# A nanobody against a PqqD family protein

The target is a PqqD family protein from a Rhodospirillaceae bacterium.

Target sequence: MQHGRLLRNFAQKNQRFIVSEKKTYSRNPAVTETDIDDELFLVEPESEEVFYMDTVSAGLWRLLEEPASFQDIISVYSAAFPDSDSKQIENDLRKALDDLLERGLALE

Starting nanobody, numbered sequentially along the chain: EVQLQASGGGLVQAGGSLRLSCAASRSISSIRLMGWYRQAPGKQRELVASISPRGRTLYPDSVKGRFAISRDNAENTVYLQMNSLKPEDTAVYYCNTQEGYLESFWGQGTQVTVSS

The two are predicted to dock like this:
């Protein structure tokens, strides 16, 4: 059960996902997307599981239309939300990107 | 940890209807995506229906127009209304949720068998 909830944020989760400042990340091209009235759904083709993208994750997904580094992503979000806590932005983005990578929705 | 209990399956004649229920162990108003999937013997699990927090629904063509997903936040329950059932709808039906950033939880399945 070490992997129960497999994707949960217990102490060992962060060690399985390596977001590097120098790496670029991109969309998995096999993933299909459906945008219904500003709500974004992604379908992972191997499992056929559907993922709903909240505002942060949807923005991240859109940024990954072209390969981007984590620093590039932080810079775009910080510029878009200048009144928000920059540390909170970085934490939210790191979690969102790690989840995309774990689910195979994004690639490094 | 969210626990999900699916129920309402059973044996029904082709053309009939069933309503599945998926009760959550905590408030579903904080859960982002709710969905139903099914798996027939020897086949991969496939999407049947999903519903977003704002009530937007997604269906594959195979069930569109026959199945309807809905949620009742007061009862912490998601429903799947299945009409005009066909033998091809025979499968174990599972509900699932998405919580946090893409974390998925799955309930135990409920068997639906449609006889010709």
């Amino acid at each position: 059960m070490q992997h129960g909830r497999l994707l949960r944020n217990f102490a060992q989760k962060n060690q399985r996902f390596i977001v590097s400042e120098k790496k670029t990340y991109s969309r998995n091209p096999a993933v299909t997307e459906t945008d219904i009235d500003d709500e974004l759904f992604l379908v992972e083709p191997e499992s056929e599981e559907v993922f709903y993208m909240d505002t942060v994750s949807a923005g991240l997904w859109r940024l990954l239309e072209e390969p981007a580094s984590f620093q590039d992503i932080i810079s775009v979000y910080s510029a878009a939300f200048p009144d928000s806590d920059s540390k909170q932005i970085e934490n939210d983005l790191r979690k969102a990107l790690d989840d995309l990578l774990e689910r195979g929705l994004a690639l490094e | 940890e969210v626990q999900l209990q699916a129920s309402g399956g059973g044996l029904v004649q082709a053309g009939g209807s069933l309503r599945l229920s998926c009760a959550a162990s905590r408030s579903i108003s904080s859960i982002r995506l709710m969905g139903w999937y099914r798996q027939a013997p020897g086949k991969q699990r496939e999407l049947v229906a999903s519903i977003s927090p704002r009530g937007r629904t997604l269906y594959p063509d195979s069930v569109k127009g026959r199945f309807a997903i809905s949620r009742d936040n007061a009862e912490n329950t998601v429903y799947l209304q299945m009409n005009s059932l066909k033998p091809e709808d025979t499968a174990v039906y599972y509900c699932n949720t998405q919580e946090g950033y893409l974390e998925s939880f799955w309930g135990q399945g409920t068997q639906v068998t449609v006889s010709s």

All structures and changes in binding described here come from computation, and none from measurement.

## The binder's CDR loops

Trial 1 makes S52V in the binder's CDR2. The reference, for now the starting design, cannot be placed reliably on the target, so S52 has no known partners. The variant comes out behind in the prediction and is not kept. Its placement is also uncertain. Valine gives up a hydroxyl for a branched hydrocarbon, which may cost a polar interaction.

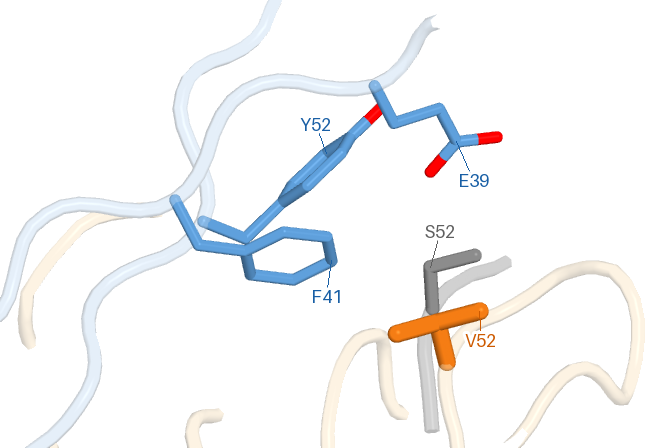
S52V near target E39, F41 and Y52, with the old side chain in gray, the new one in orange and target residues in blue. In every panel, a dashed line is a polar contact in that particular model; the discussion ignores those that don't recur across predictions.

Trial 2 is R54G, also in CDR2, where the arginine has no contacts that can be assigned. The variant scores about level with the reference, which stays. The binding mode is still unresolved, and the long, positive side chain seems to add little at this stage.

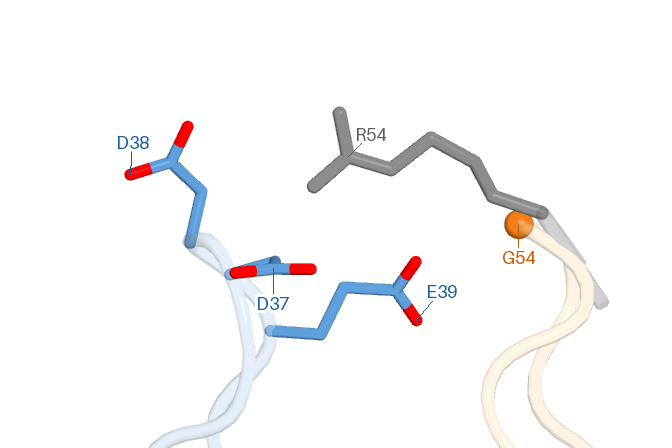
R54G with target D37, D38 and E39.

Trial 3 combines N96D+F105L at the two ends of CDR3, neither with an established partner. The pair is expected to make a weaker binder and is dropped. It adds a negative charge and removes an aromatic ring, but with no dependable complex, neither change can be singled out.

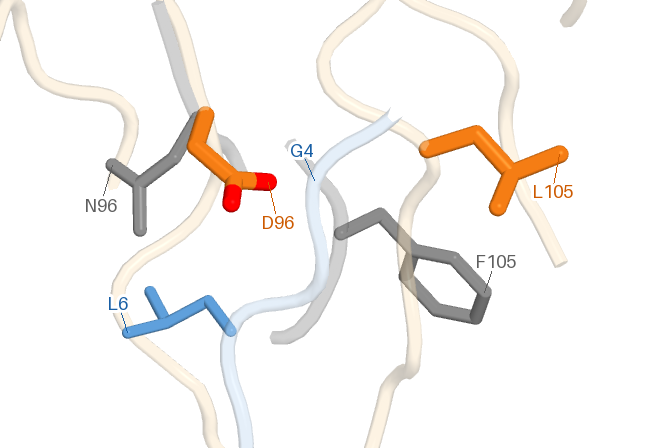
N96D+F105L with target G4 and L6, the old binder superimposed on the variant's pose.

Trial 4 tests L33D in CDR1, where the leucine's contacts are likewise unknown. It scores below the reference and leaves the pose undetermined. Aspartate is costly to bury, so the result would fit a position that needs a hydrophobic side chain.

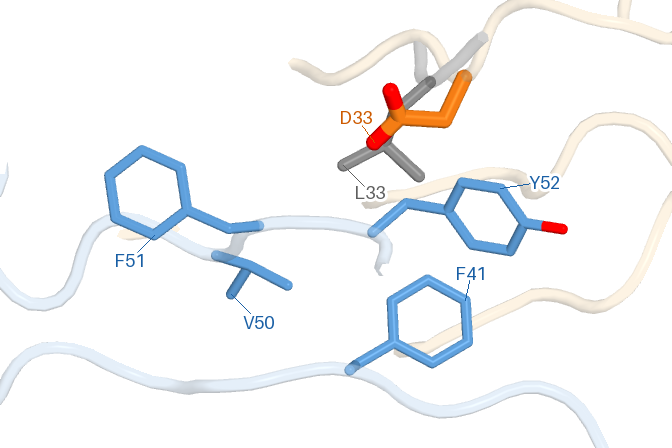
L33D with target F41, V50, F51 and Y52.

Trial 5 makes Q98A+L102Y in CDR3, again with no trustworthy view of what the old residues touch. The prediction puts the variant behind, and it is set aside. No clear complex emerges to show whether the lost amide or the added ring matters more.

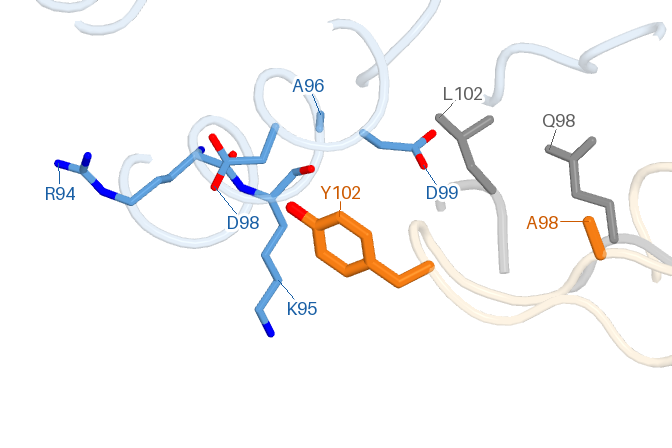
Q98A+L102Y with target R94, K95, A96, D98 and D99, the old binder overlaid on the variant's pose.

Trial 6 pairs P53F+F105W, in CDR2 and CDR3, at positions with no defined contacts. This design is expected to be a weaker binder, so the reference stands. The larger aromatic side chains do not settle the pose, and there are no contacts to explain the decline.

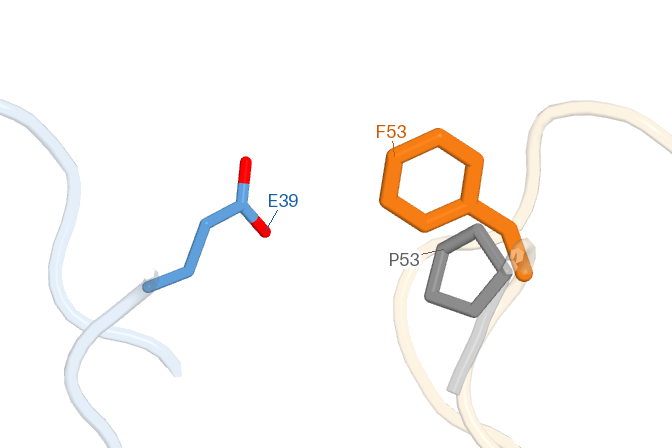
P53F, from P53F+F105W, with target E39, the old binder superimposed on the variant's pose.

## In and around CDR3

Trial 7 is Y101H, replacing a CDR3 tyrosine whose partners are unknown. The variant comes out ahead in the prediction and becomes the reference. The nanobody now has a well-defined position, with H101 resting against D99 on a target helix. Histidine is smaller than tyrosine and can donate a hydrogen bond from its ring, which may suit this acidic neighbour.

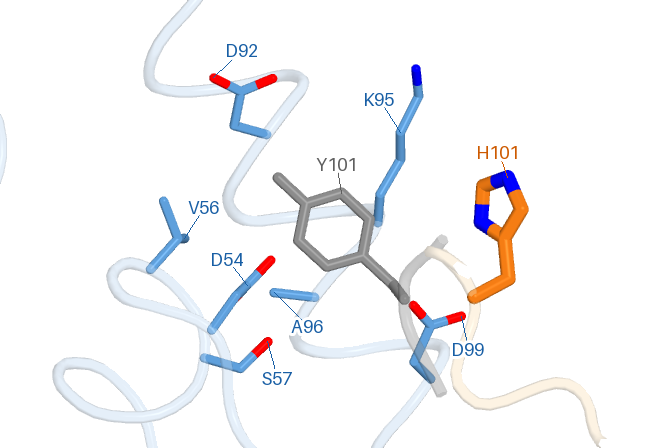
Y101H with target D54, V56, S57, D92, K95, A96 and D99.

Trial 8 makes Q98F. In the reference, binder Q98 hydrogen-bonds to the backbone of target V50 and lies against F51, both on a strand. The variant scores far below the reference and is discarded. It can no longer be placed with confidence. Phenylalanine cannot supply the hydrogen bond and is bulkier, so the glutamine amide probably helps anchor CDR3 to the strand.

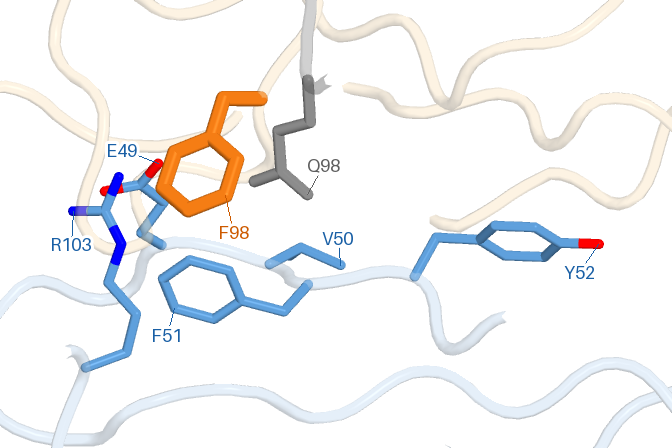
Q98F with target E49, V50, F51, Y52 and R103, the variant overlaid on the reference's pose.

Trial 9 combines T57S+S104N. T57, in CDR2, only grazes target I36, while S104, in CDR3, hydrogen-bonds to target E49. The result is expected to be a stronger binder, and both mutations are carried forward. S57 still just brushes I36, N104 keeps the bond to E49, and the backbone of binder H101 gains a hydrogen bond to target R103. CDR3 may be seated a little better, though the gain cannot be assigned to either mutation alone.

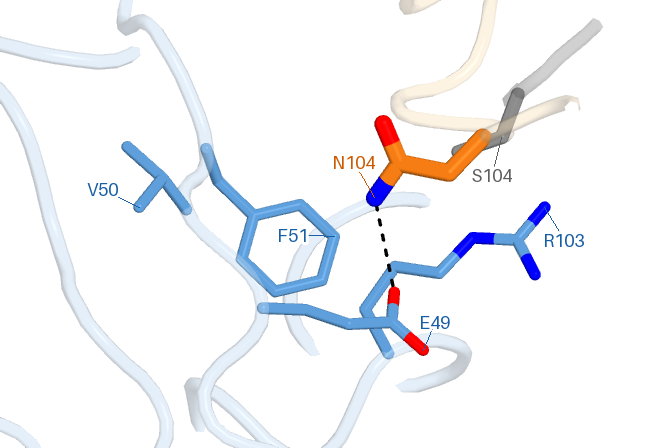
S104N, from T57S+S104N, with target E49, V50, F51 and R103.

Trial 10 is E99N, at a binder glutamate in CDR3 that has no lasting contact with the target. The variant comes out far ahead in the prediction and takes over as the reference. N99 has no steady partner either, and binder L58 loses its contact with target F41, so the contacts do not explain the gain. Removing a negative charge may ease the approach to a surface rich in acidic residues, or asparagine may better support the loop's shape.

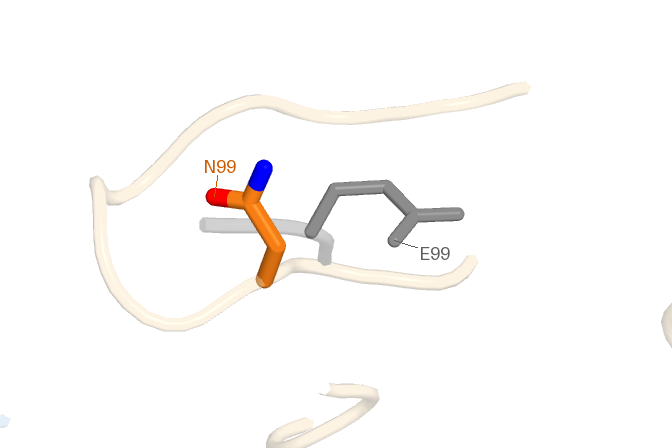
E99N, with no target residue near enough to be drawn.

Trial 11 tests E103Y, at another CDR3 glutamate with no consistent target partner. It scores far below the reference and is not kept. The tyrosine lies against target R103, but the salt bridge from binder framework residue R45 to target E49 disappears. The ring may shift the binder at the expense of that bridge. The glutamate may also have offered a favorable distant attraction to R103.

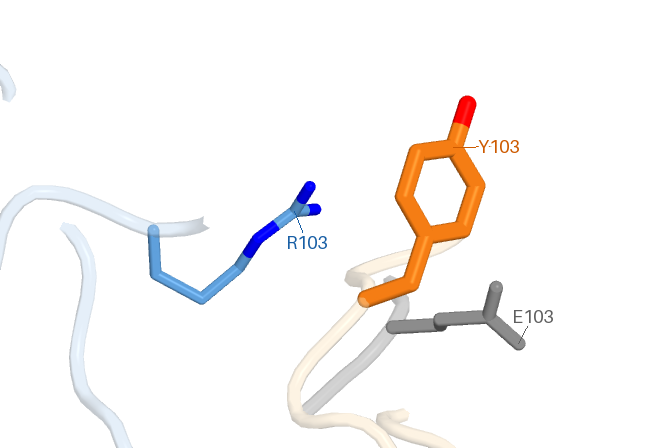
Binder E103Y beside target R103.

## The target's strands and neighbouring helix

Trial 12 makes L33F. The binder's leucine sits in a hydrophobic patch formed by target F41, V50, F51 and Y52. The variant is expected to be a much weaker binder, and the leucine stays. F33 keeps F41, V50 and Y52 but loses F51. Binder R45 loses its salt bridge to E49, R56 leaves F41, and Q98 loses its bond to the V50 backbone.

New contacts form from binder H101 to target K95, binder E103 to target R103, and binder N104 to the V50 backbone, but they evidently do not compensate. The ring appears too large and displaces the surrounding interface. Together with L33D, this suggests that the position needs both hydrophobicity and moderate size.

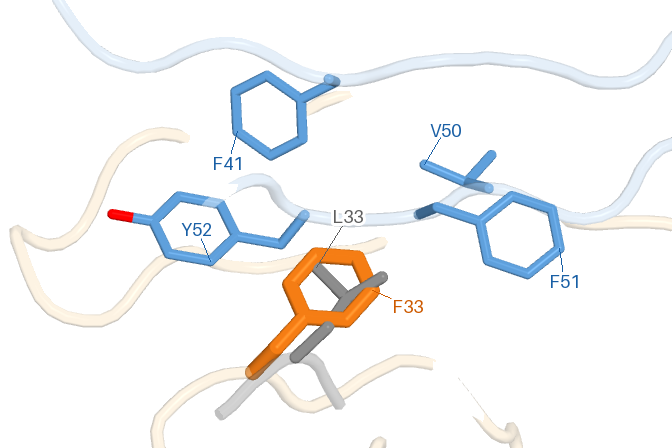
L33F with target F41, V50, F51 and Y52.

Trial 13 pairs S50T+L102N. Binder S50, in CDR2, touches target V50. Binder L102, in CDR3, reaches between strand and helix to meet target F51, M53, D99 and R103. The prediction places the variant far behind, and both mutations are dropped. T50 still touches V50, while N102 retains F51 and a backbone hydrogen bond to R103 but loses M53 and D99. Putting a polar amide in this partly hydrophobic site is a plausible cause, although the threonine's extra methyl group could also contribute.

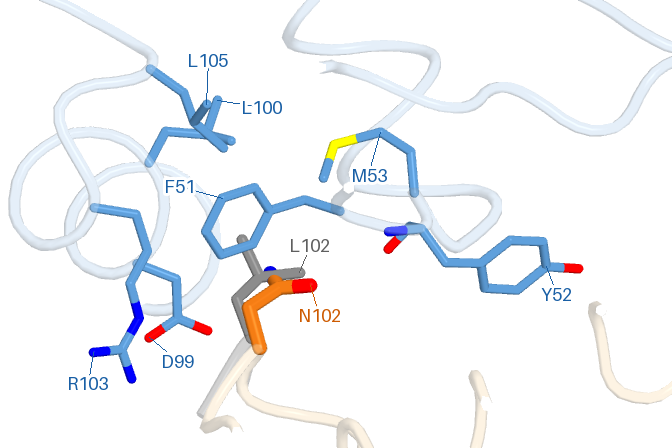
L102N, from S50T+L102N, with target F51, Y52, M53, D99, L100, R103 and L105.

Trial 14 is R56Q in CDR2. The arginine lies along target I36, D37, E39 and F41 and forms a salt bridge with D37. The variant scores about the same as the reference, so R56 remains. Glutamine keeps the contacts with I36, E39 and F41 and exchanges the salt bridge for a hydrogen bond to D37. A long side chain with a polar tip seems sufficient here, with or without charge.

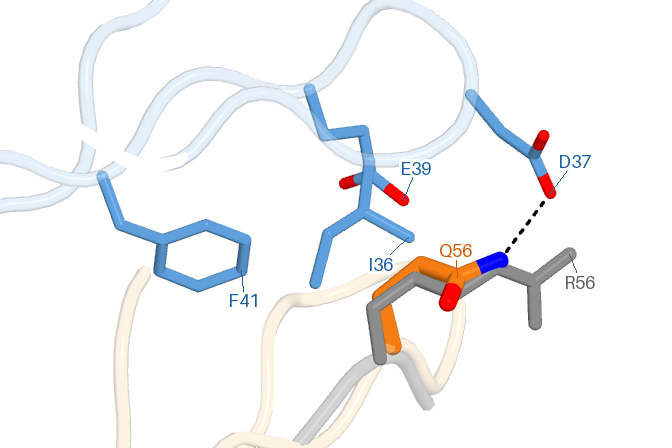
R56Q with target I36, D37, E39 and F41.

Trial 15 makes L58G, at a CDR2 leucine that rests on target T34 and V50. The variant comes out far behind in the prediction and is set aside. Glycine holds no steady contact, and binder R56 loses F41. Binder H101 reaches target K95, and binder E46 no longer sits close to the like-charged target E48, yet neither change makes up the loss. Removing the leucine probably uncovers hydrophobic surface and loosens CDR2.

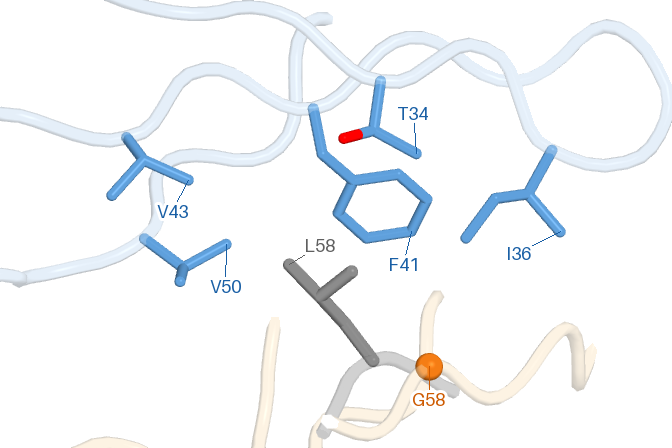
L58G with target T34, I36, F41, V43 and V50.

Trial 16 tests E103W, at the binder glutamate that has no stable contact with the target. It is expected to be a much weaker binder, and the reference is unchanged. Tryptophan meets target E102 and R103, while the bridge from binder R45 to target E49 is lost, just as with tyrosine. Both results suggest that an aromatic contact with this helix is a poor trade for the arrangement that the glutamate allows.

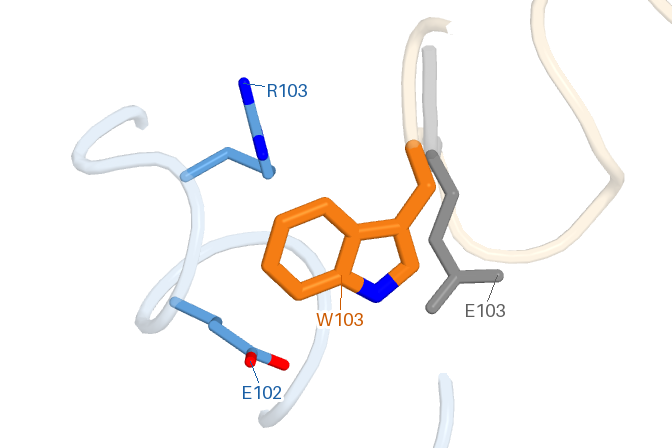
Binder E103W beside target E102 and R103.

Trial 17 is L58N, replacing the leucine that covers target T34 and V50. The variant scores far below the reference and is not adopted. Asparagine touches target I36 instead, and binder R56 loses both I36 and F41. Since a polar residue of similar size also fares poorly, as glycine does, the leucine's hydrophobic bulk likely matters, both against the target and in positioning R56.

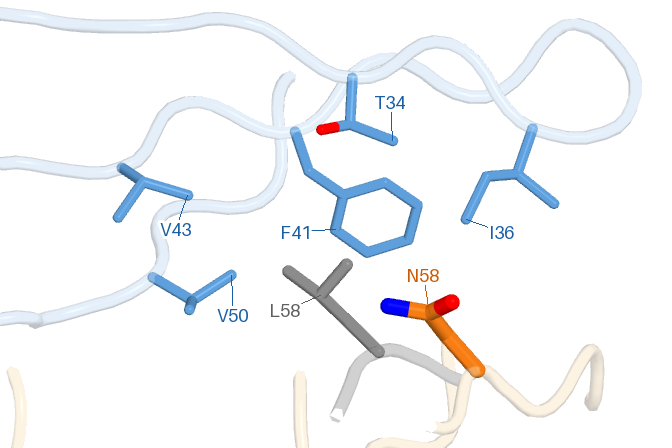
L58N with target T34, I36, F41, V43 and V50.

## The assembled interface

The best design overall is the reference from trial 10. It carries T57S+E99N+Y101H+S104N, has a confidently modelled interface, and is expected to be a much stronger binder than the starting nanobody.

Final sequence: EVQLQASGGGLVQAGGSLRLSCAASRSISSIRLMGWYRQAPGKQRELVASISPRGRSLYPDSVKGRFAISRDNAENTVYLQMNSLKPEDTAVYYCNTQNGHLENFWGQGTQVTVSS

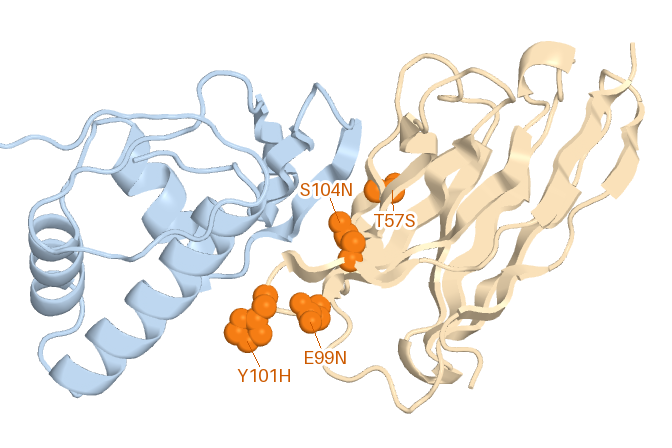
The whole final complex, with the target in pale blue, the binder in pale orange and the side chains that differ from the start as orange spheres.

## What this target wants from a binder

The predictions favor a binder that covers the hydrophobic face of the target's strands with medium-sized aliphatic side chains. Binder L33 fits against F41, V50, F51 and Y52, and L58 covers T34 and V50. L102 spans F51, M53 and the adjoining helix, though it is only ever changed alongside another residue.

Around this core, the models favor well-placed polar groups. In the final design, binder Q98 hydrogen-bonds to the backbone of target V50 and Y52, and H101 bonds to target D99. Target E49 takes a hydrogen bond from binder N104 and a salt bridge from R45, with framework Y37 and W106 alongside. Near target D37 and E39, binder S52 supplies a hydrogen bond, and position 56 accepts either arginine or glutamine. At binder position 99, neutral asparagine is strongly favored over glutamate despite having no steady contact.

The predictions argue against aromatic rings at binder positions 33, 98 and 103, aspartate at 33, valine at 52, and glycine or asparagine at 58. They favor preserving the hydrophobic fit, the backbone hydrogen bonds and the bridge to target E49 over adding contacts at the rim.